Student: A tryptophan sits on a helix at the site of interest in our target, a reverse transcriptase Ty1/copia-type domain-containing protein from Pentapetalae.

The target sequence is: MCVSFTRGYGLKQAPQAWYSEIRDYLFSLGFKMSNSDHCLFICSTAGVTLYLVVYVDDLIVTGNDIKFINQFISKLGHRFSIKDLGSLNYFLGVKVVRADHGLFLSQQKYIEDIVDRTLMTSVKPVPTPLAVGNSLSLNDSALLDNPSEYRTIVGSLQYLGLTRLDIAFAVNKLAQFFATPTVNHWAAVKRVIRYLIGTIDKGLQFHHHSSLVLHAFSDSDWGGDKDDRSSTLAYVVFLGKNPISWSSKKQRVVAKSSTEAEYRSISATASELCWIHNLLLELAVSLSKPPVIYCDNLGATYVTTKPIFHSRMKHLEIDYHFVRQLVQLGKLRVSHISSQDQLADVLTKALPRSDFGCFLSKIGVSDQPPS

The starting minibinder, 68 residues long, is: MDDDDSSDINQQIMRYRLQLYIDDDDDDDDDDDNPEYRRFAFRLMIIRRAIIIIVLAFFFFDPFFPPS

Structure prediction before any mutation:
């Protein structure tokens, strides 16, 4: 159930005072604030559980008893001026389509608005968001006359990262050029839009009856940045077959080897897995097996478990010990996979059309299911 | 509808999240030529985590999805 506060309390008043007022009211009703995220509130009493997500003027409530949900919404309406929006259809600019077997998340209207603003409604689609072999670097062509348009459009493309992991690598690269964008960078932005035109109806399909297996693919493209030789770090996290989290970002420290670059990516992946695992525990969901990270670098896999001279790994310091401690405690497994099975490749490099389509299919980027 | 729908939603979310969470431990400031990129990337992470929470809460506890 989705509820909006009709007076715009979070938008027009001191936002921290507004949050404190809602929080204190929820505490008075027996809610506890999540340790994983302060926007999540949990109430459990007499076998009934409510989960609340409070975002700005919006409140999303779910639970195991519809009668208790409706009672809560009624109580909220007596304390605050609210509008009951009914079932969740939209949240944070993301369209939510409920089906018998799960949820479909999409941003089709958002893509349409980008296409309209860039005057690209009649442009021919392309099959991938970034061409193989197209190098993007600082000062690779004439500077754009209007860098403000570049920043606005790339910022809009970054927001598609909520449902479109397929463009995440390309958009992360383009965002690195906000300060001095070039004509070549703008051409690459337009290519991403052309890709979105050909895939405008795609989104993320989440299946309700999926296994409770938490696992991730972790990858790094060692020294892939032509300007400073930094690496791209990437992961995709699955709960069963559902892709619930991903990232593609530049590593801040230049790795001295592919093993080091991969290990830093494993560390970032492990951190995300720990957060999701703690969240699942707060939701009263237990995993029967520890989370697994899949990695296609044998050296990095070896570093997670085997005795290694600390002096060779001292430049990894916190990451080295963090991952090894989790593995030693049995809270994490790291397992080798072949490069052909590395689903995170879509987030670390430009891929040929056939490889790109294959990986997206396996990850779960799909058309909206039939109504 | 307003041409700023996506920008307005972003600003609303970021203002609320910034008031709730003061981020003082982020080393992403090493990229001196992209301060707005770093701030936007952090805000987007917060929104993404909210979506994760909502998807998980709906899958495990929504009355329309029967328990296992």
């Amino acid at each position: 159930m989705c509820v909006s506060f009709t007076r715009g309390y979070g938008l027009k008043q001191a936002p921290q005072a507004w949050y404190s007022e809602i929080r204190d009211y929820l505490f008075s009703l027996g809610f506890k604030m999540s340790n994983s995220d302060h926007c999540l509130f949990i109430c459990s009493t007499a076998g009934v559980t409510l989960y609340l997500v409070v975002y700005v003027d919006d409140l999303i409530v779910t639970g195991n008893d519809i009668k208790f949900i409706n009672q809560f919404i009624s109580k909220l309406g007596h304390r605050f001026s609210i509008k009951d929006l009914g079932s969740l259809n939209y949240f944070l600019g993301v369209k939510v389509v409920r089906a018998d077997h799960g949820l479909f998340l999409s941003q089709q209207k958002y893509i349409e608005d980008i296409v309209d603003r860039t005057l690209m409604t009649s442009v021919k689609p392309v099959p991938t968001p970034l061409a193989v072999g197209n190098s993007l670097s600082l000062n690779d062509s004439a500077l754009l006359d209007n860098p403000s348009e570049y920043r606005t459009i790339v910022g809009s493309l970054q927001y598609l990262g909520l449902t479109r992991l397929d463009i995440a690598f390309a958009v992360n690269k383009l965002a690195q050029f906000f300060a001095t964008p070039t004509v070549n960078h703008w051409a690459a932005v337009k290519r991403v839009i052309r890709y979105l035109i050909g895939t405008i109806d795609k989104g993320l399909q989440f299946h309700h009856h999926s296994s409770l297996v938490l696992h991730a693919f972790s990858d790094s493209d060692w020294g892939g940045d032509k300007d400073d030789r930094s690496s791209t770090l990437a992961y995709v996290v699955f709960l069963g077959k559902n892709p619930i989290s991903w990232s593609s970002k530049k590593q801040r420290v230049v790795a001295k080897s592919s093993t080091e670059a991969e290990y830093r990516s494993i560390s970032a992946t492990a951190s995300e897995l720990c957060w999701i695992h703690n969240l699942l525990l707060e939701l009263a969901v237990s995993l029967s097996k520890p989370p697994v990270i899949y990695c296609d670098n044998l050296g990095a896999t070896y570093v997670t478990t085997k005795p290694i001279f600390h002096s060779r790994m001292k430049h990894l310091e916190i990451d080295y010990h963090f991952v090894r401690q989790l593995v030693q405690l049995g809270k994490l497994r790291v397992s080798h996979i072949s490069s052909q099975d590395q689903l995170a490749d879509v987030l670390t490099k430009a891929l040929p059309r056939s490889d790109f389509g294959c990986f997206l299919s396996k990850i779960g980027v799909s058309d909206q299911p039939p109504s | 509808m307003d041409d700023d729908d996506s920008s307005d939603i972003n600003q609303q979310i970021m203002r609320y999240r910034l008031q709730l969470y003061i981020d003082d431990d982020d080393d992403d400031d090493d990229d001196d030529d992209n301060p707005e990129y770093r701030r936007f990337a952090f805000r987007l992470m917060i929104i993404r985590r909210a979506i994760i929470i909502i998807v998980l809460a709906f899958f495990f506890f929504d009355p329309f999805f029967p328990p296992s």

Tutor: Every structure and binding effect here is computed rather than measured. Each mutant is compared with the template, the best design so far. The starting one cannot be placed reliably on the target, so its contacts are unknown.

Student: Suppose the template acquires N34->D/F61->L/F64->R, in its second helix and tail. Which way would predicted binding move?

Tutor: Probably nowhere, so the template stays. Binder L61 lies against target Y51 and G63, while R64 meets target R98, bringing like charges together.

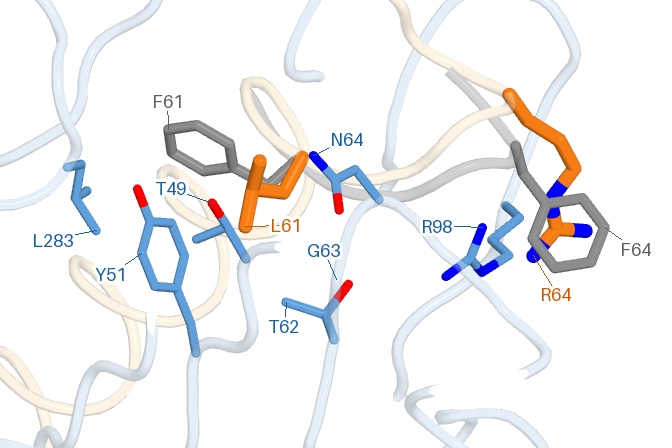
F61->L/F64->R near target Y51, G63 and R98, with old side chains gray, new ones orange and target residues blue. In every panel, a dashed line is a polar contact in that particular model; some don't hold up in repeat predictions, and the text doesn't count them.

Student: Is I9->F/D33->E, in the first helix and connecting loop, beneficial, detrimental or neutral?

Tutor: Neutral, by prediction, and not kept. Neither new side chain holds a lasting contact with the target.

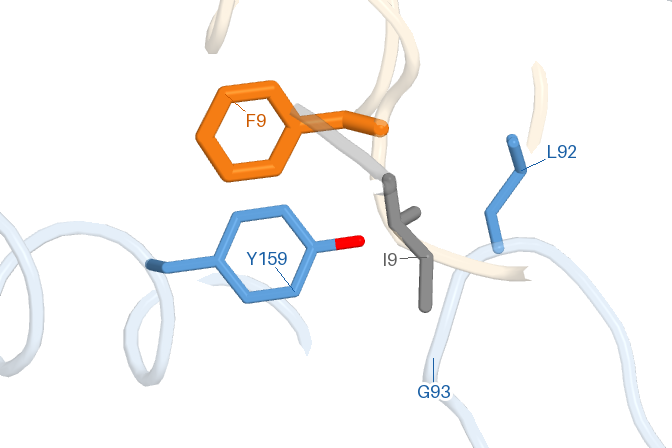
I9->F with target L92, G93 and Y159.

Student: Does Y37->N/I51->L/S68->N, in the second helix and tail, help, or is it a liability?

Tutor: It improves predicted binding and becomes the template. Binder N37 rests on target F178, L51 nestles against target F91 and L162, and N68 hydrogen-bonds to target H209. Leucine suits that greasy patch, but any of the substitutions could be responsible.

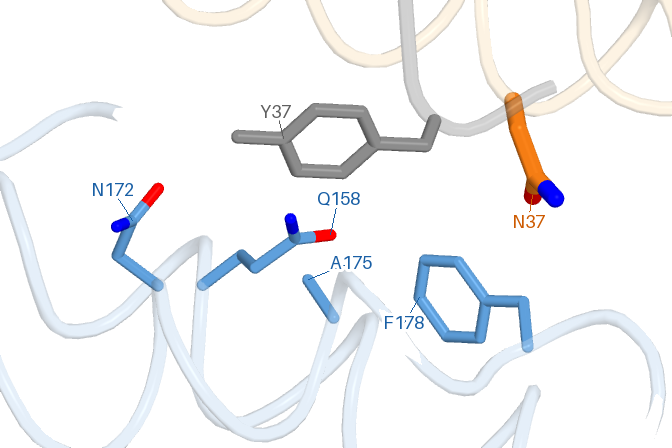
Y37->N with target Q158, N172, A175 and F178.

Student: In the binder's tail, F65 lies against target G102, L103 and H208. Does F65->L enhance modelled binding?

Tutor: No, it is about unaltered, and the template stands. The pose shifts, but leucine still reaches target L103 and H208, so the ring seems dispensable.

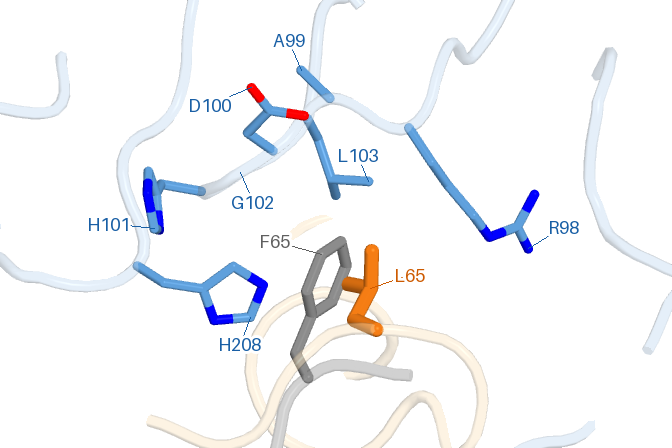
F65->L with target G102, L103 and H208.

Student: Binder A57 grazes target T62 and L283, F60 sits among target L212, L239, L280 and V285, and F64 leans on target R98. Tighter or looser after A57->E/F60->H/F64->H?

Tutor: Looser, by prediction, so it is dropped. The binder can no longer be placed reliably. Putting a charge and a polar ring into largely hydrophobic surroundings is a plausible cause, though the individual effects are unresolved.

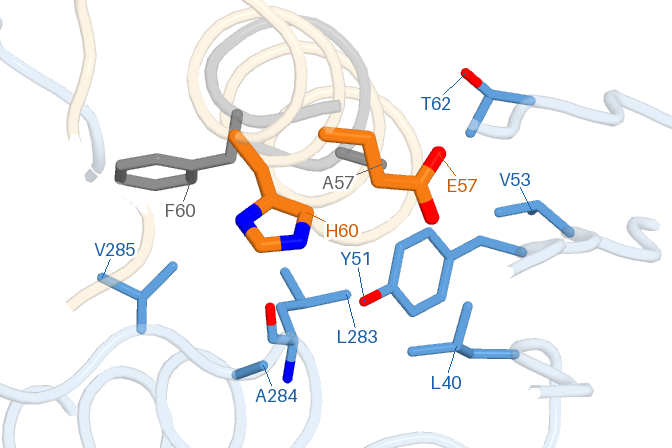
A57->E/F60->H with target Y51, T62, L283 and V285.

Student: On the binder's second helix, R48 touches target L162, and F58 touches target I60, L88 and R98. If the template gains R48->K/F58->L, where does expected binding go?

Tutor: Upward, most likely, and both carry forward. K48 meets target W246, while L58 only brushes target L88, R98 and L103. In the binder's first helix, I9 gains target Q325 and Y16 hydrogen-bonds to target S267. Perhaps the smaller side chains let the whole binder settle better.

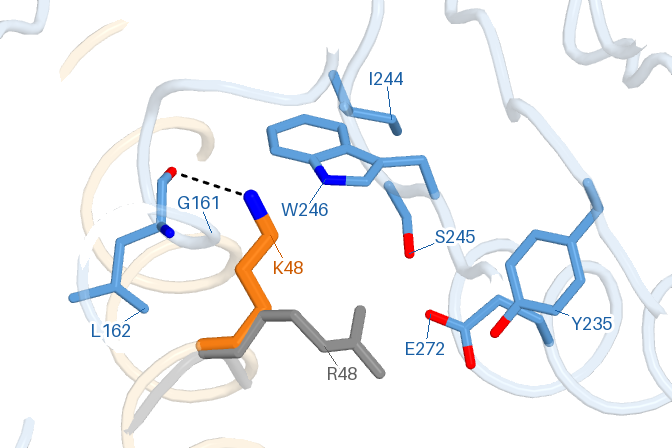
R48->K with target L162, S245 and W246.

Student: Binder I9 contacts target Q325, L326 and L329, and N68 hydrogen-bonds to target H209. Which label fits I9->L/N68->L: beneficial, detrimental or neutral?

Tutor: Neutral is the prediction, so neither is kept. L9 skims target L326, L68 rests on target H208, and binder R17 loses its salt bridge to target E272. The contacts don't explain why this costs so little.

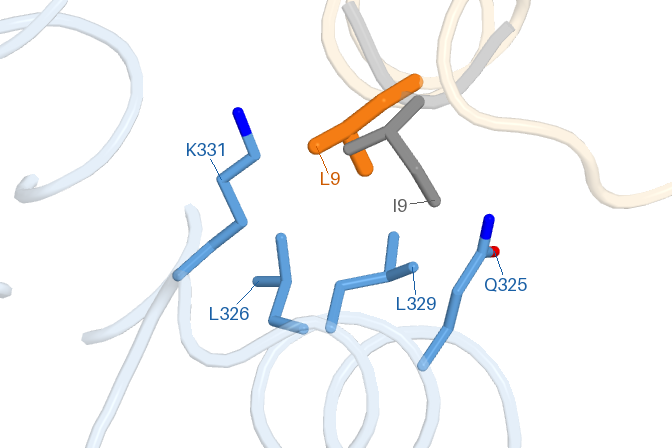
I9->L with target Q325, L326, L329 and K331.

Student: In the binder's second helix, N37 touches target F178, while R49 pairs with target E272 and lies on the site's tryptophan, W275. In its tail, D62 pairs with target R98, and F64 touches target R98 and A99. Is N37->R/R49->N/D62->Y/F64->I an improvement or a liability?

Tutor: A predicted improvement, giving a new template. R37 keeps target F178, N49 keeps target W275, and I64 meets target N64. Y62 hydrogen-bonds to target R98 and lies against it and target L103. Both salt bridges go, but binder I13 gains target S271 and W275, so added packing may compensate. No substitution can be credited alone.

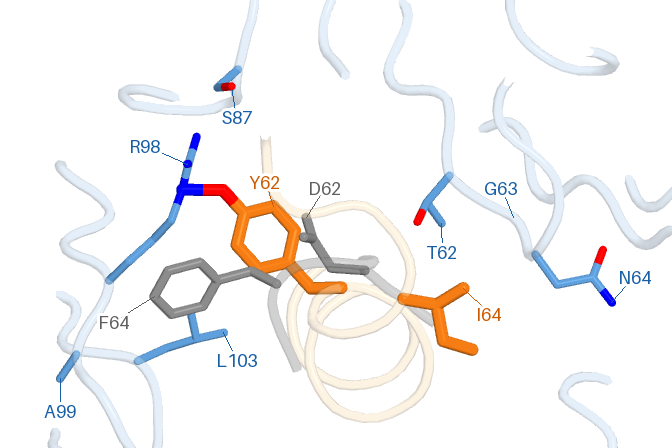
D62->Y/F64->I with target N64, R98 and L103.

Student: Binder I13 sits against target S271, C274, W275 and F322, and F40, on the second helix, covers target G155 and Q158. Does I13->H/F40->T enhance computed binding?

Tutor: No, it reduces predicted binding, and the template stays. H13 retains only target C274 and F322, and T40 scarcely reaches target Q158. Lost hydrophobic packing at either position could explain it.

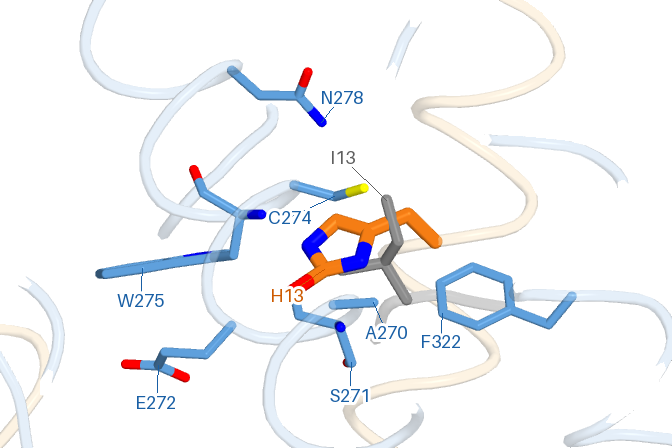
I13->H with target S271, C274, W275 and F322.

Student: D24, in the binder's connecting loop, just brushes target R252. Tighter or looser with D24->L?

Tutor: Neither, really, in the predictions, so D24 remains. Leucine finds no steady partner, suggesting that this position contributes little.

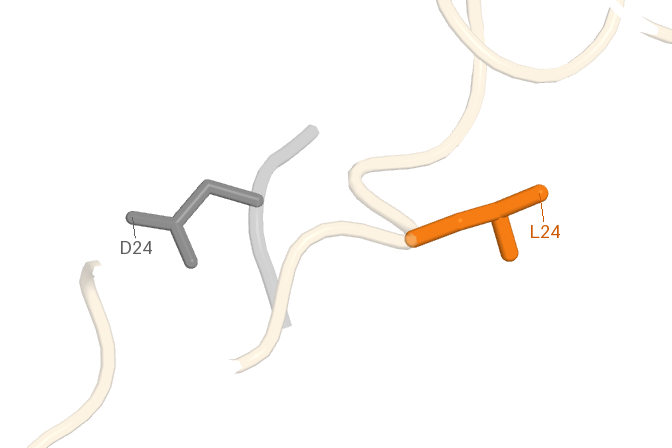
D24->L, with the old binder laid onto the new pose and no target residue close enough to draw.

Student: Binder F40 still covers target G155 and Q158, and A57 grazes target T62 and L283. Given F40->S/A57->S, which direction would modelled binding take?

Tutor: Downward, most likely, so the mutant is set aside. S40 loses steady contact, while S57 keeps alanine's light touches. Both mutants with a small polar residue at 40 fare worse, suggesting that the ring matters, perhaps by covering backbone that glycine leaves exposed. Neither isolates it, however.

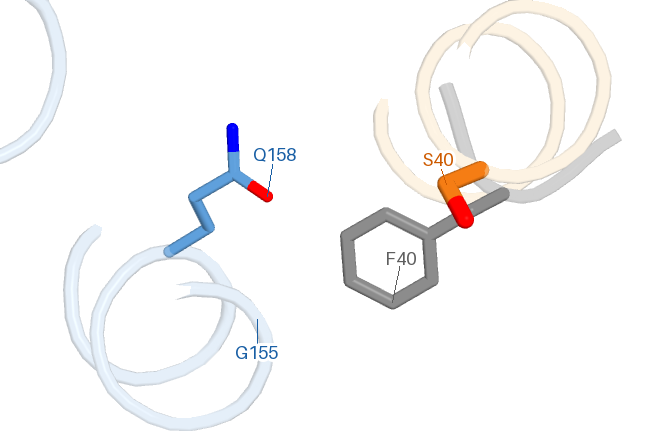
F40->S with target G155 and Q158.

Student: Y16, on the binder's first helix, touches target S267, S271, D319 and F322, hydrogen-bonding to that aspartate. Would you call Y16->M beneficial, detrimental or neutral?

Tutor: Beneficial, by prediction, and it joins the template. M16 lies along target I318, D319 and F322, while binder I9 gains target L329 and I13 gains target L326. This substitution stands alone, so it earns the credit. Flexible methionine may fit well enough to outweigh the lost hydrogen bond.

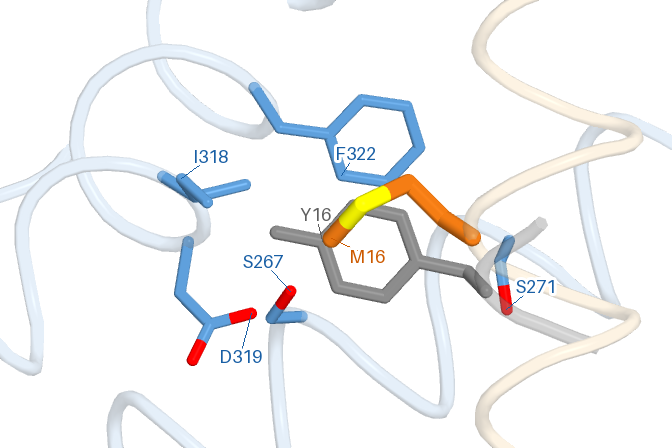
Y16->M with target S267, S271, I318, D319 and F322.

Student: Binder D23, in the connecting loop, forms a salt bridge with target R252, and A57 still skims target T62 and L283. Does D23->G/A57->M help or hurt?

Tutor: It helps predicted binding, and both are adopted. G23 hardly meets target R252, but M57 reaches target Y51, V53 and T62. A longer nonpolar side chain plausibly fills space that alanine leaves empty. That fits the poorer mutants carrying glutamate or serine there, although the glycine may also contribute.

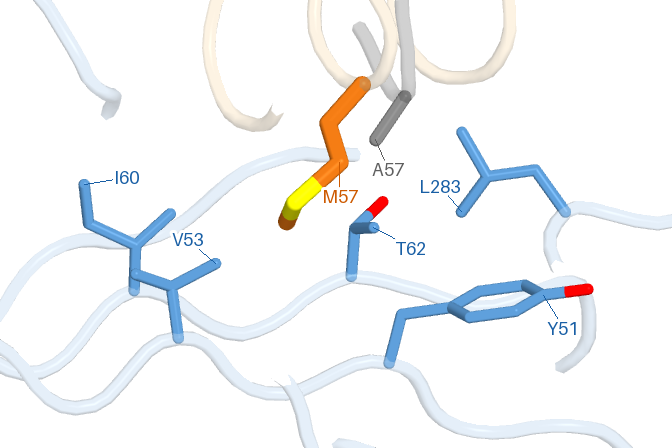
A57->M with target Y51, V53, T62 and L283.

Student: In the binder's tail, P63 now lightly touches target H208, and F65 brushes target R98. Does P63->L/F65->L enhance expected binding?

Tutor: No, it is essentially unchanged, and the template holds. L63 finds target M1 and L65 finds target S87, so the tail apparently swaps partners without benefit.

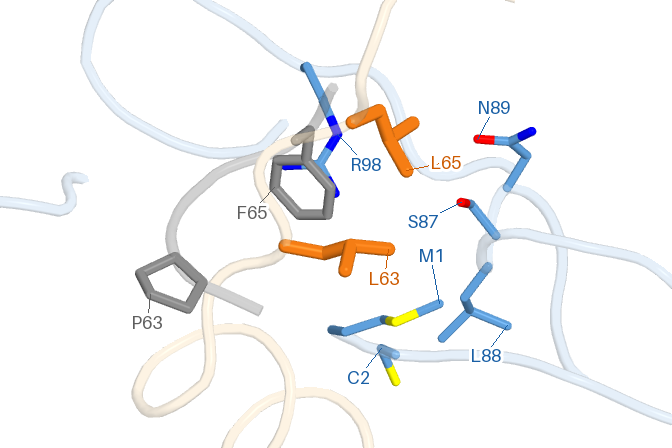
P63->L/F65->L near target M1, S87 and R98, with the old binder laid onto the new pose.

Student: Which design is best overall?

Tutor: The template that takes in D23->G/A57->M. It ranks far above the start, has a confidently predicted interface, and carries Y16->M/D23->G/Y37->R/R48->K/R49->N/I51->L/A57->M/F58->L/D62->Y/F64->I/S68->N.

Its sequence is: MDDDDSSDINQQIMRMRLQLYIGDDDDDDDDDDNPERRRFAFRLMIIKNALIIIVLMLFFFYPIFPPN

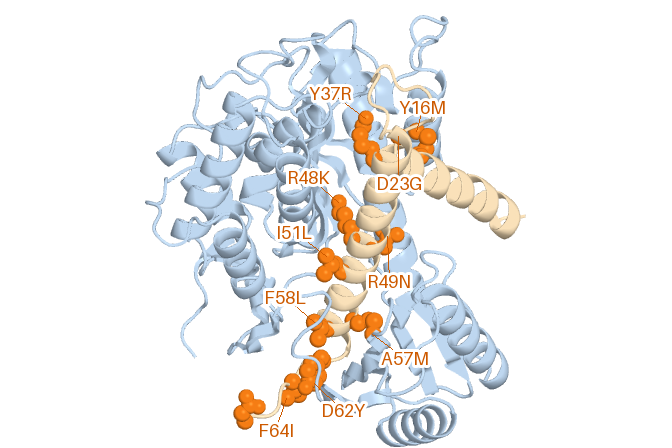
The final complex, with the target pale blue, the binder pale orange and side chains that differ from the start as orange spheres.

Student: So what does this target want from a binder?

Tutor: The predictions favor hydrophobic packing from both binder helices. On the first, nonpolar I13 and flexible M16 cover the target surface around W275 and F322. On the second, aromatic F40 covers target G155, L51 meets target F91 and L162, long M57 reaches target Y51 and V53, and F60 sits among target leucines. Polar contacts complete the modelled interface: binder R17 with target E272, K48 with target S245, N49 with target D37, and Y62 with target R98.

Binder positions 24, 63 and 65 appear tolerant, and some salt bridges seem expendable. The predictions argue against small polar residues at 40 and against polar or charged replacements at 13, 57 and 60, though each of those warnings rests on combined substitutions.